Designing a minibinder against a DUF961 protein

The target is a DUF961 domain-containing protein from unclassified Blautia: MKASMITSRRYPLEDFFSESVFVLTDITARRHFENGTATDQIDGYTYLATNAGNYRTVQIFVPDQLPVIEPKQLAELQENGENIFVEFISATVGAYYNRRSGLIEDSIRAESVKIVNEK

The starting binder has 63 residues: SEEEREEFLRMNREFSKFYLENAEEGDLDELFKKFLKALVTGDLALMRAVYEEMLEEMRRRRQ

Modelled complex:
Amino acid sequence: MKASMITSRRYPLEDFFSESVFVLTDITARRHFENGTATDQIDGYTYLATNAGNYRTVQIFVPDQLPVIEPKQLAELQENGENIFVEFISATVGAYYNRRSGLIEDSIRAESVKIVNEK
Amino acid sequence: SEEEREEFLRMNREFSKFYLENAEEGDLDELFKKFLKALVTGDLALMRAVYEEMLEEMRRRRQ
């Protein structure tokens, strides 16, 4: 299969978005899998984030780092109408082929994430 | 619109099939980057442009 032609290419996130600041909308833990079974270990967190420049929402996985804000605290801020602004460090865009959908899908990763002061 | 969303998905599916069948045979790296940008940003105009480039490439390969 030609999947290696798809997964071998990664590009800096800034090639796709001129604005580096994102509004954080959700955080989800990714559990570590061994032999196809989820374990109690957490591999990192996937951030659902909306670009402040073009308002597109993407998912960005950040391995190994604790969440930049506790999910409960994020939910409380959102109920109060408050936004959390973040930047992703060393973020890259890749892709994979989803055989179930027949679609190429994006795969965005970053080395870390930080809260920034943006309005 | 729902029609534009369906168009976007159709073009993605057709491009995905085209790319998987042809990437090893040709120099499609620039086209793939454009496709990925359209996908990530949701840019319908860019996706349409990528789709047309795909059709041109398909015609060339039939020659």
């Amino acid at each position: 299969m030609k999947a290696s032609m798809i997964t071998s290419r990664r590009y800096p996130l800034e090639d796709f978005f001129s604005e580096s600041v994102f509004v954080l909308t959700d955080i989800t833990a990714r559990r570590h899998f061994e032999n196809g079974t989820a374990t109690d270990q957490i591999d990192g967190y996937t951030y659902l984030a909306t670009n402040a420049g073009n308002y597109r929402t993407v998912q960005i996985f950040v391995p190994d780092q604790l969440p930049v804000i506790e999910p409960k605290q994020l939910a409380e801020l959102q109920e109060n109408g408050e936004n959390i602004f973040v930047e992703f460090i060393s973020a890259t865009v890749g892709a994979y082929y989803n055989r179930r959908s027949g679609l190429i899908e994006d795969s965005i990763r970053a080395e870390s994430v930080k809260i920034v002061n943006e309005k | 619109s729902e029609e534009e969303r369906e168009e976007f998905l159709r073009m993605n599916r057709e491009f995905s099939k085209f790319y998987l069948e042809n990437a090893e045979e040709g120099d499609l790296d620039e086209l793939f980057k454009k496709f990925l940008k359209a996908l990530v940003t949701g840019d319908l105009a860019l996706m349409r442009a990528v789709y047309e480039e795909m059709l041109e490439e398909m015609r060339r390969r039939r020659q």

All structures and binding outcomes here are computer predictions, not measurements.

The first design mutates S to A at position 16, in helix 1, where serine touches target L103 and I104 and hydrogen-bonds to the I104 backbone. Predicted affinity increases, and this becomes the working design. Alanine rests against target Y97 and I104, while binder L9, R13 and F15 gain contacts. A small nonpolar residue probably lets the helix settle better.

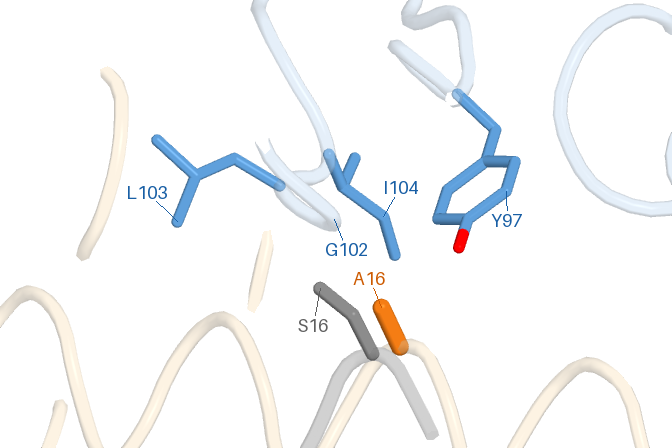
S to A at position 16, old side chain gray and new orange, with target Y97, G102, L103 and I104 in blue. These views use one predicted model apiece and draw its polar contacts as dashes; a bond that most other predictions lack is treated as absent in the text.

Next is F to M at position 32, in helix 2, where the ring lies against target I6 and R9. Predicted affinity is about unchanged, so F32 stays. Methionine only grazes the target, but its long, flexible hydrophobic chain may fill similar space.

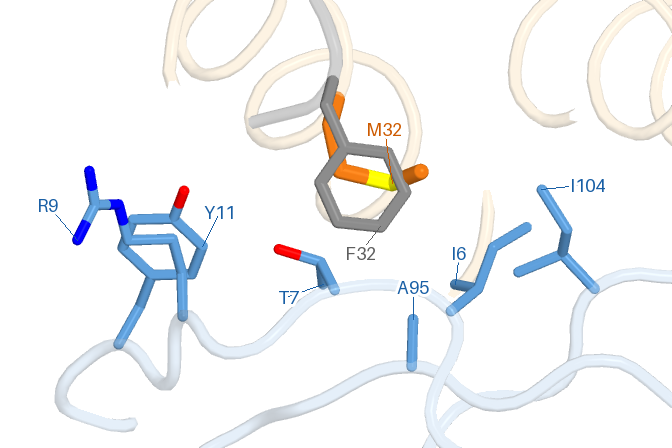
F to M at position 32, near target I6, R9 and Y11.

Three mutations come together: A to K at position 16, D to Q at position 29 and F to L at position 35. Alanine touches target Y97 and I104, aspartate forms a salt bridge with target R9, and phenylalanine meets target I104. Predicted affinity decreases sharply, and none is kept. Lysine and leucine retain those partners, but the salt bridge disappears and helix 1 loses several contacts. Crowding and the lost charge pair may both contribute.

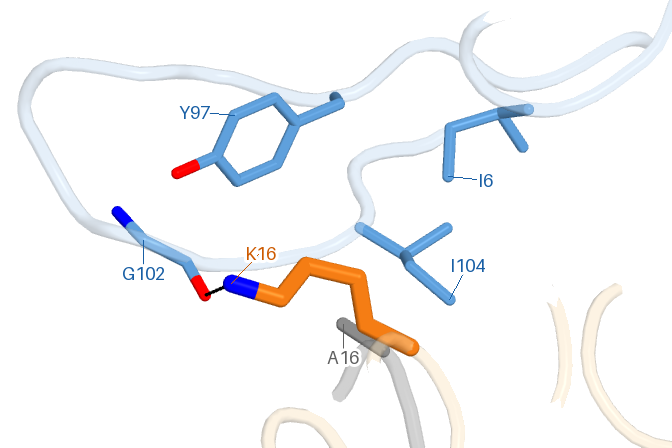
A to K at position 16, near target Y97, G102 and I104.

G to N at position 42 changes a loop residue that brushes target R56. Predicted affinity holds steady, and glycine stays. Asparagine lies closer against that arginine, but binder V40 loses target F16, perhaps offsetting the gain.

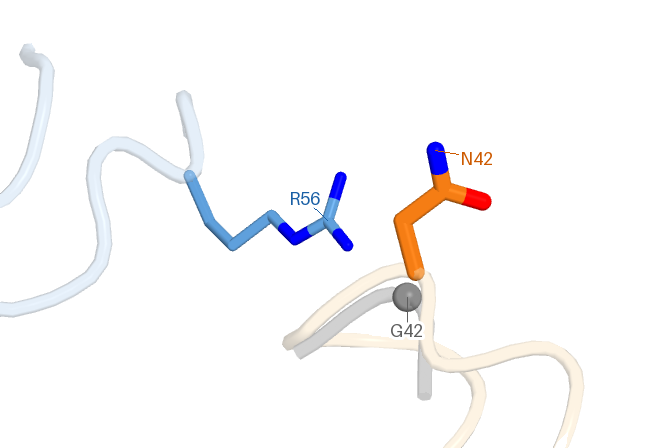
G to N at position 42, beside target R56.

The next design combines Y to F at position 19, K to F at position 33 and L to K at position 39. Tyrosine touches target M5 and I6, lysine touches target Y11 and pairs with D15, and leucine lies against target I104, E105 and D106. Predicted affinity increases, and all three join the working design. Binder F19 adds target R9, binder F33 trades the salt bridge for contact with target F16, and binder K39 forms salt bridges with target E105 and D106. A ring among aromatics and a positive charge between acids both seem suitable, though their effects cannot be separated.

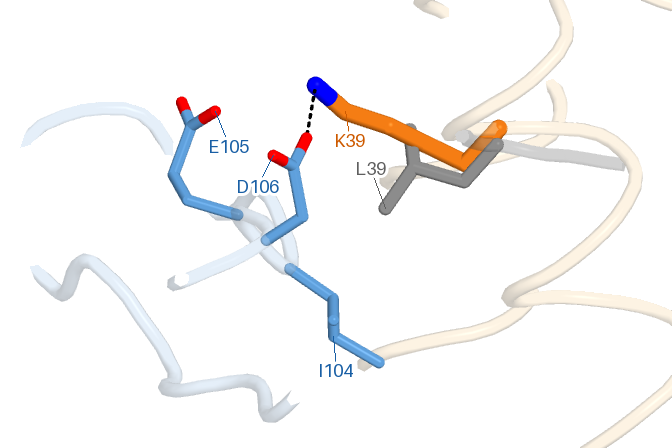
L to K at position 39, near target I104, E105 and D106.

Now consider L to F at position 20, K to L at position 37 and K to Q at position 39. Binder L20 touches target K2, I6 and Y97, binder K37 meets target F16 and the D15 backbone, and binder K39 holds the acidic pair. Predicted affinity decreases, so the working design stands. The ring shifts toward target M1 and A3, leucine loses the backbone hydrogen bond, and glutamine loses both salt bridges. These polar losses are a plausible cause.

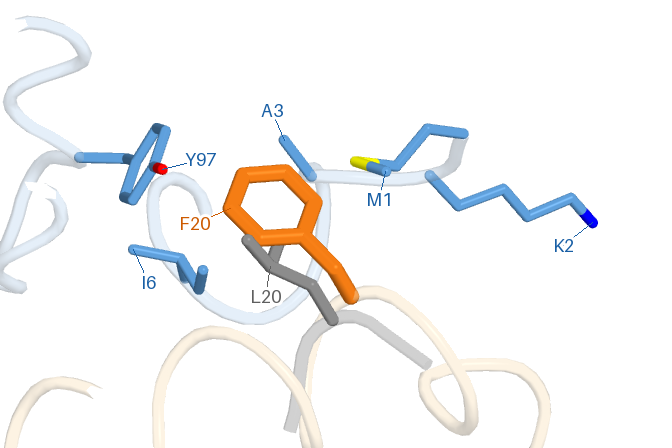
L to F at position 20, near target M1, K2, A3, I6 and Y97.

Another design makes N to S at position 12, R to N at position 13 and V to E at position 40. Asparagine and arginine touch target L103 and bond to the target backbone at I104 and S101, respectively. Valine touches target F16, F17 and D106. Predicted affinity decreases greatly, and the set is dropped. No reliable bound arrangement emerges, so new contacts cannot explain this, although glutamate would probably sit poorly among aromatic rings and another acid.

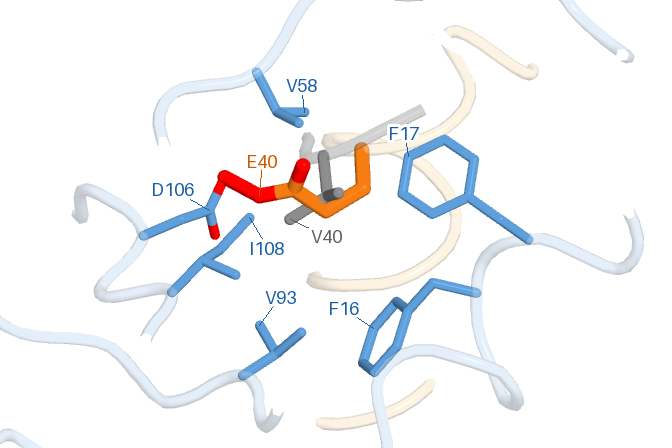
V to E at position 40, near target F16, F17 and D106.

Take A to V at position 23, E to M at position 24 and K to G at position 37. The first two residues touch target M5, while lysine meets target D15 and F16. The result is a decrease in predicted affinity, and nothing carries forward. Methionine keeps its partner, valine has no stable contact, and glycine only skims target F16. Glycine may also loosen helix 2.

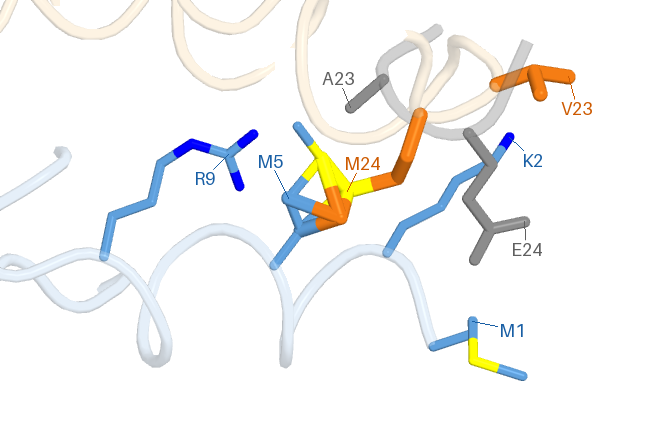
A to V at position 23 and E to M at position 24, near target K2 and M5.

A to P at position 16 arrives with L to F at position 20 and F to Q at position 32. Between them, the old residues cover target K2, I6, R9, Y11, Y97 and I104. Predicted affinity decreases steeply, and all are discarded. Proline keeps only target I104, phenylalanine meets target M1 and Y97, and glutamine moves to target M5. Binder N12 and R13 lose their hydrogen bonds, possibly because proline distorts helix 1.

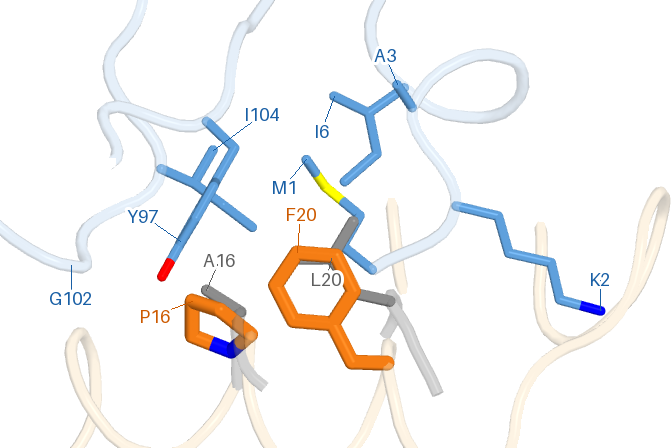
A to P at position 16 and L to F at position 20, near target M1, Y97 and I104.

Within helix 1 come L to I at position 9, N to Y at position 12 and A to M at position 16. Leucine touches target L103, asparagine target L103 and I104, and alanine target Y97 and I104. A large decrease in predicted affinity leaves the working design in place. Isoleucine loses steady contact, tyrosine preserves the backbone bond, and methionine leaves target Y97 for G102 and L103. The added bulk probably displaces the helix.

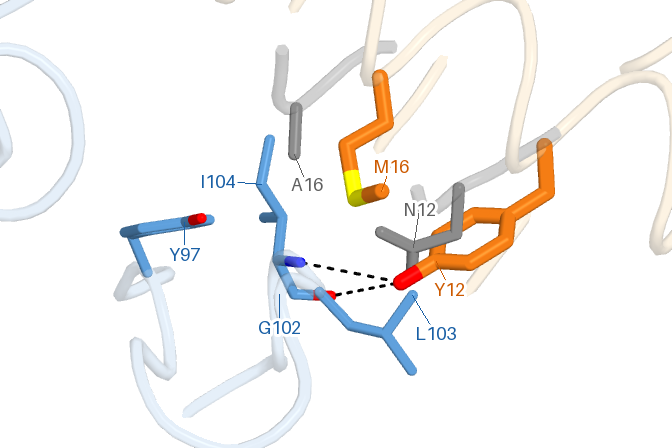
N to Y at position 12 and A to M at position 16, near target Y97, L103 and I104.

The following design has A to Y at position 16, F to V at position 35 and T to D at position 41. Alanine meets target Y97 and I104, phenylalanine target I104, and threonine target F17. Predicted affinity decreases strongly, and none is adopted. Tyrosine adds target G102 and L103, valine scarcely reaches its partner, and aspartate's backbone bonds to target R56. Binder R13 and F15 lose contacts, again suggesting crowding.

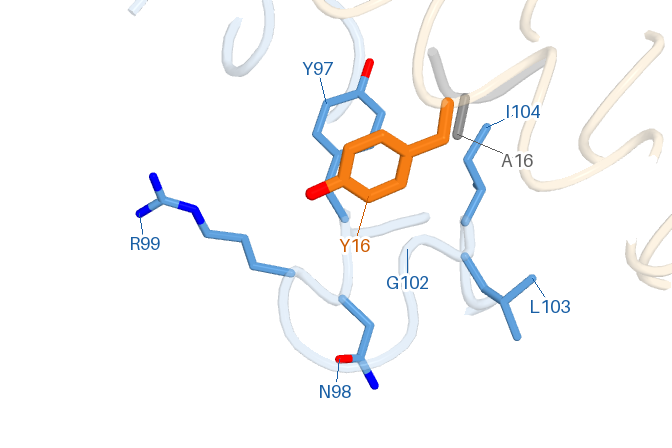
A to Y at position 16, near target Y97, G102, L103 and I104.

Next come N to H at position 12, L to R at position 20 and L to E at position 36. Asparagine meets target L103 and I104, binder L20 touches target K2, I6 and Y97, and binder L36 nestles among target Y11, F16, V93 and A95. Predicted affinity decreases sharply, so the old residues remain. Histidine keeps asparagine's contacts and arginine bonds to target Y97. Glutamate retains only target F16 and approaches D106, so lost hydrophobic packing and charge repulsion are likely contributors.

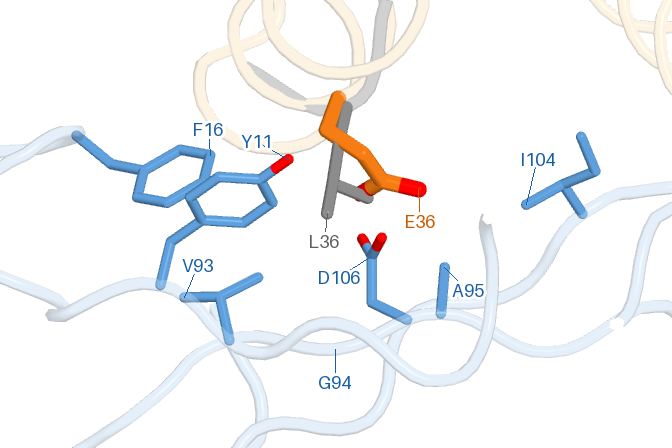
L to E at position 36, near target Y11, F16, V93 and D106.

N to W at position 12 replaces the asparagine that touches target L103 and bonds to the I104 backbone. Predicted affinity decreases greatly, and asparagine stays. Tryptophan keeps both interactions and adds packing against target I104, but binder R13, F15 and A16 lose target S101, I104 and Y97, respectively. The large ring apparently fits at its neighbors' expense.

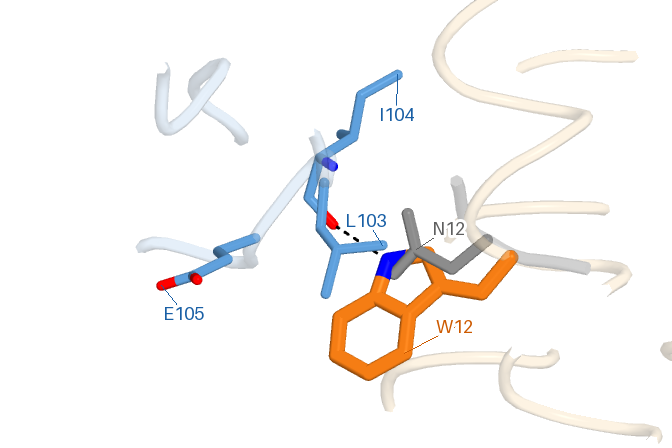
N to W at position 12, near target L103, I104 and E105.

F to I at position 32 replaces the ring lying against target I6, R9 and Y11. Here predicted affinity decreases, and phenylalanine is retained. Isoleucine touches target T7 instead. Since methionine is tolerated in an earlier design, reach and shape probably matter more than aromaticity.

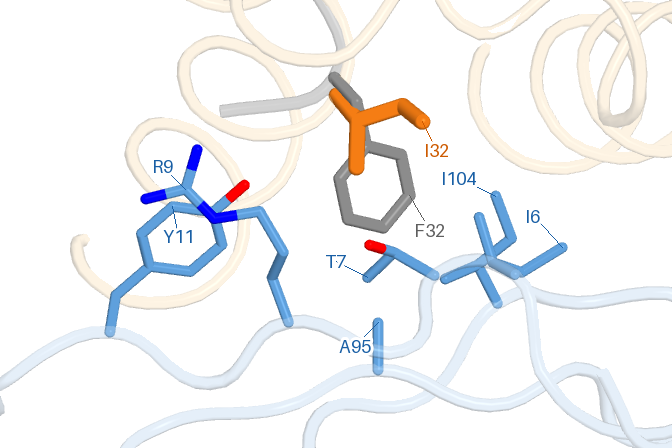
F to I at position 32, near target I6, T7, R9 and Y11.

E to R at position 56 alters a helix 3 residue with no lasting target contact. Predicted affinity is essentially the same, and glutamate stays. Arginine finds no partner either, presumably being too far away.

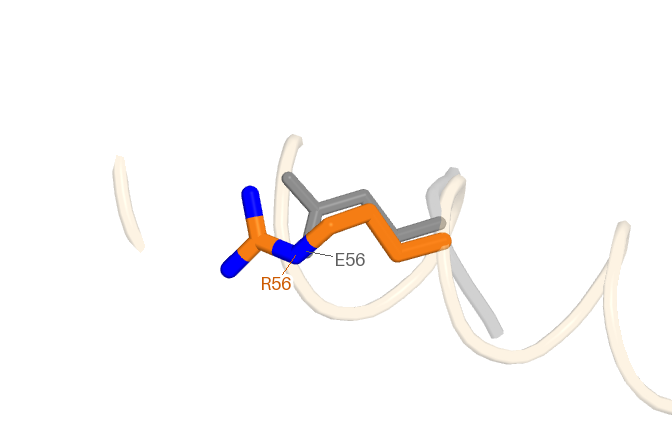
E to R at position 56, with no target residue close enough to show.

Another combination is N to W at position 12, F to M at position 35 and T to Y at position 41. Asparagine meets target L103 and I104, phenylalanine target I104, and threonine target F17. Predicted affinity decreases steeply, and the set is rejected. Tyrosine reaches target F16, F17 and R56, tryptophan keeps the backbone bond, and methionine loses steady contact. Tryptophan's effect alone could account for the loss, leaving the other two unresolved.

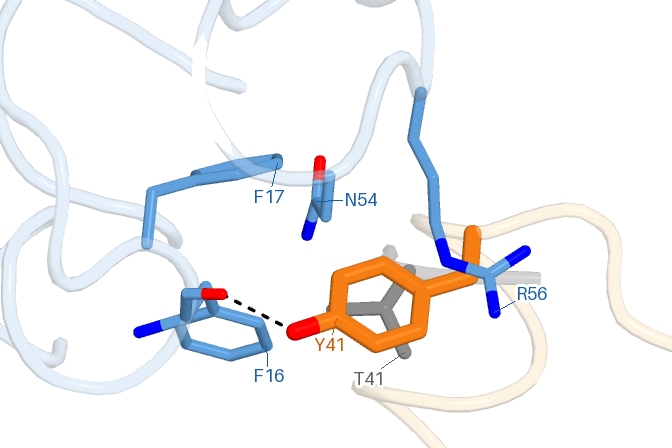
T to Y at position 41, near target F16, F17, N54 and R56.

The best design carries S to A at position 16, Y to F at position 19, K to F at position 33 and L to K at position 39. Its predicted affinity is far above the starting binder's, and its interface is modelled with confidence.

Its sequence is: SEEEREEFLRMNREFAKFFLENAEEGDLDELFFKFLKAKVTGDLALMRAVYEEMLEEMRRRRQ

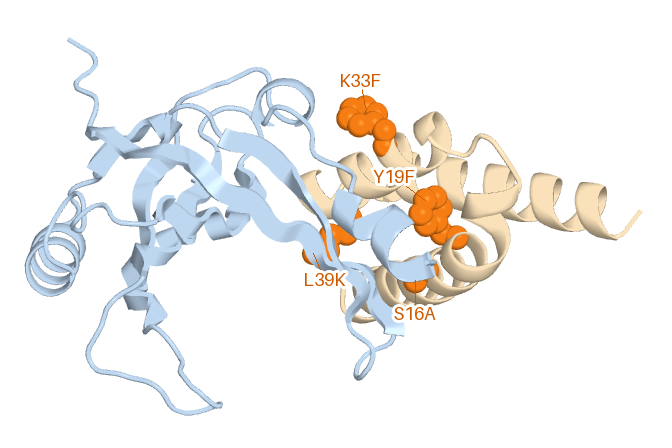
The final complex, with the target pale blue, the binder pale orange and the mutated side chains as orange spheres.

The predictions favor a binder whose first helix lies close along target Y97, L103 and I104. That means alanine at position 16 and a compact asparagine at position 12, with binder N12 and R13 bonding to the target backbone. Hydrophobic side chains at positions 19, 20 and 32 cover the region around target I6, with phenylalanine or methionine suiting position 32. On helix 2, binder F33, L36 and V40 cover the hydrophobic patch around target F16, and binder F35 meets target I104. Charged residues complete the modelled interface: binder D29 pairs with target R9, binder K39 with target E105 and D106, and binder K37 bonds to the target D15 backbone.

The predictions most directly disfavor tryptophan at position 12 and isoleucine at position 32. Combined mutations also argue, less certainly, against bulk or proline at position 16, acids at positions 36 and 40, and removing the charges at positions 29, 37 and 39.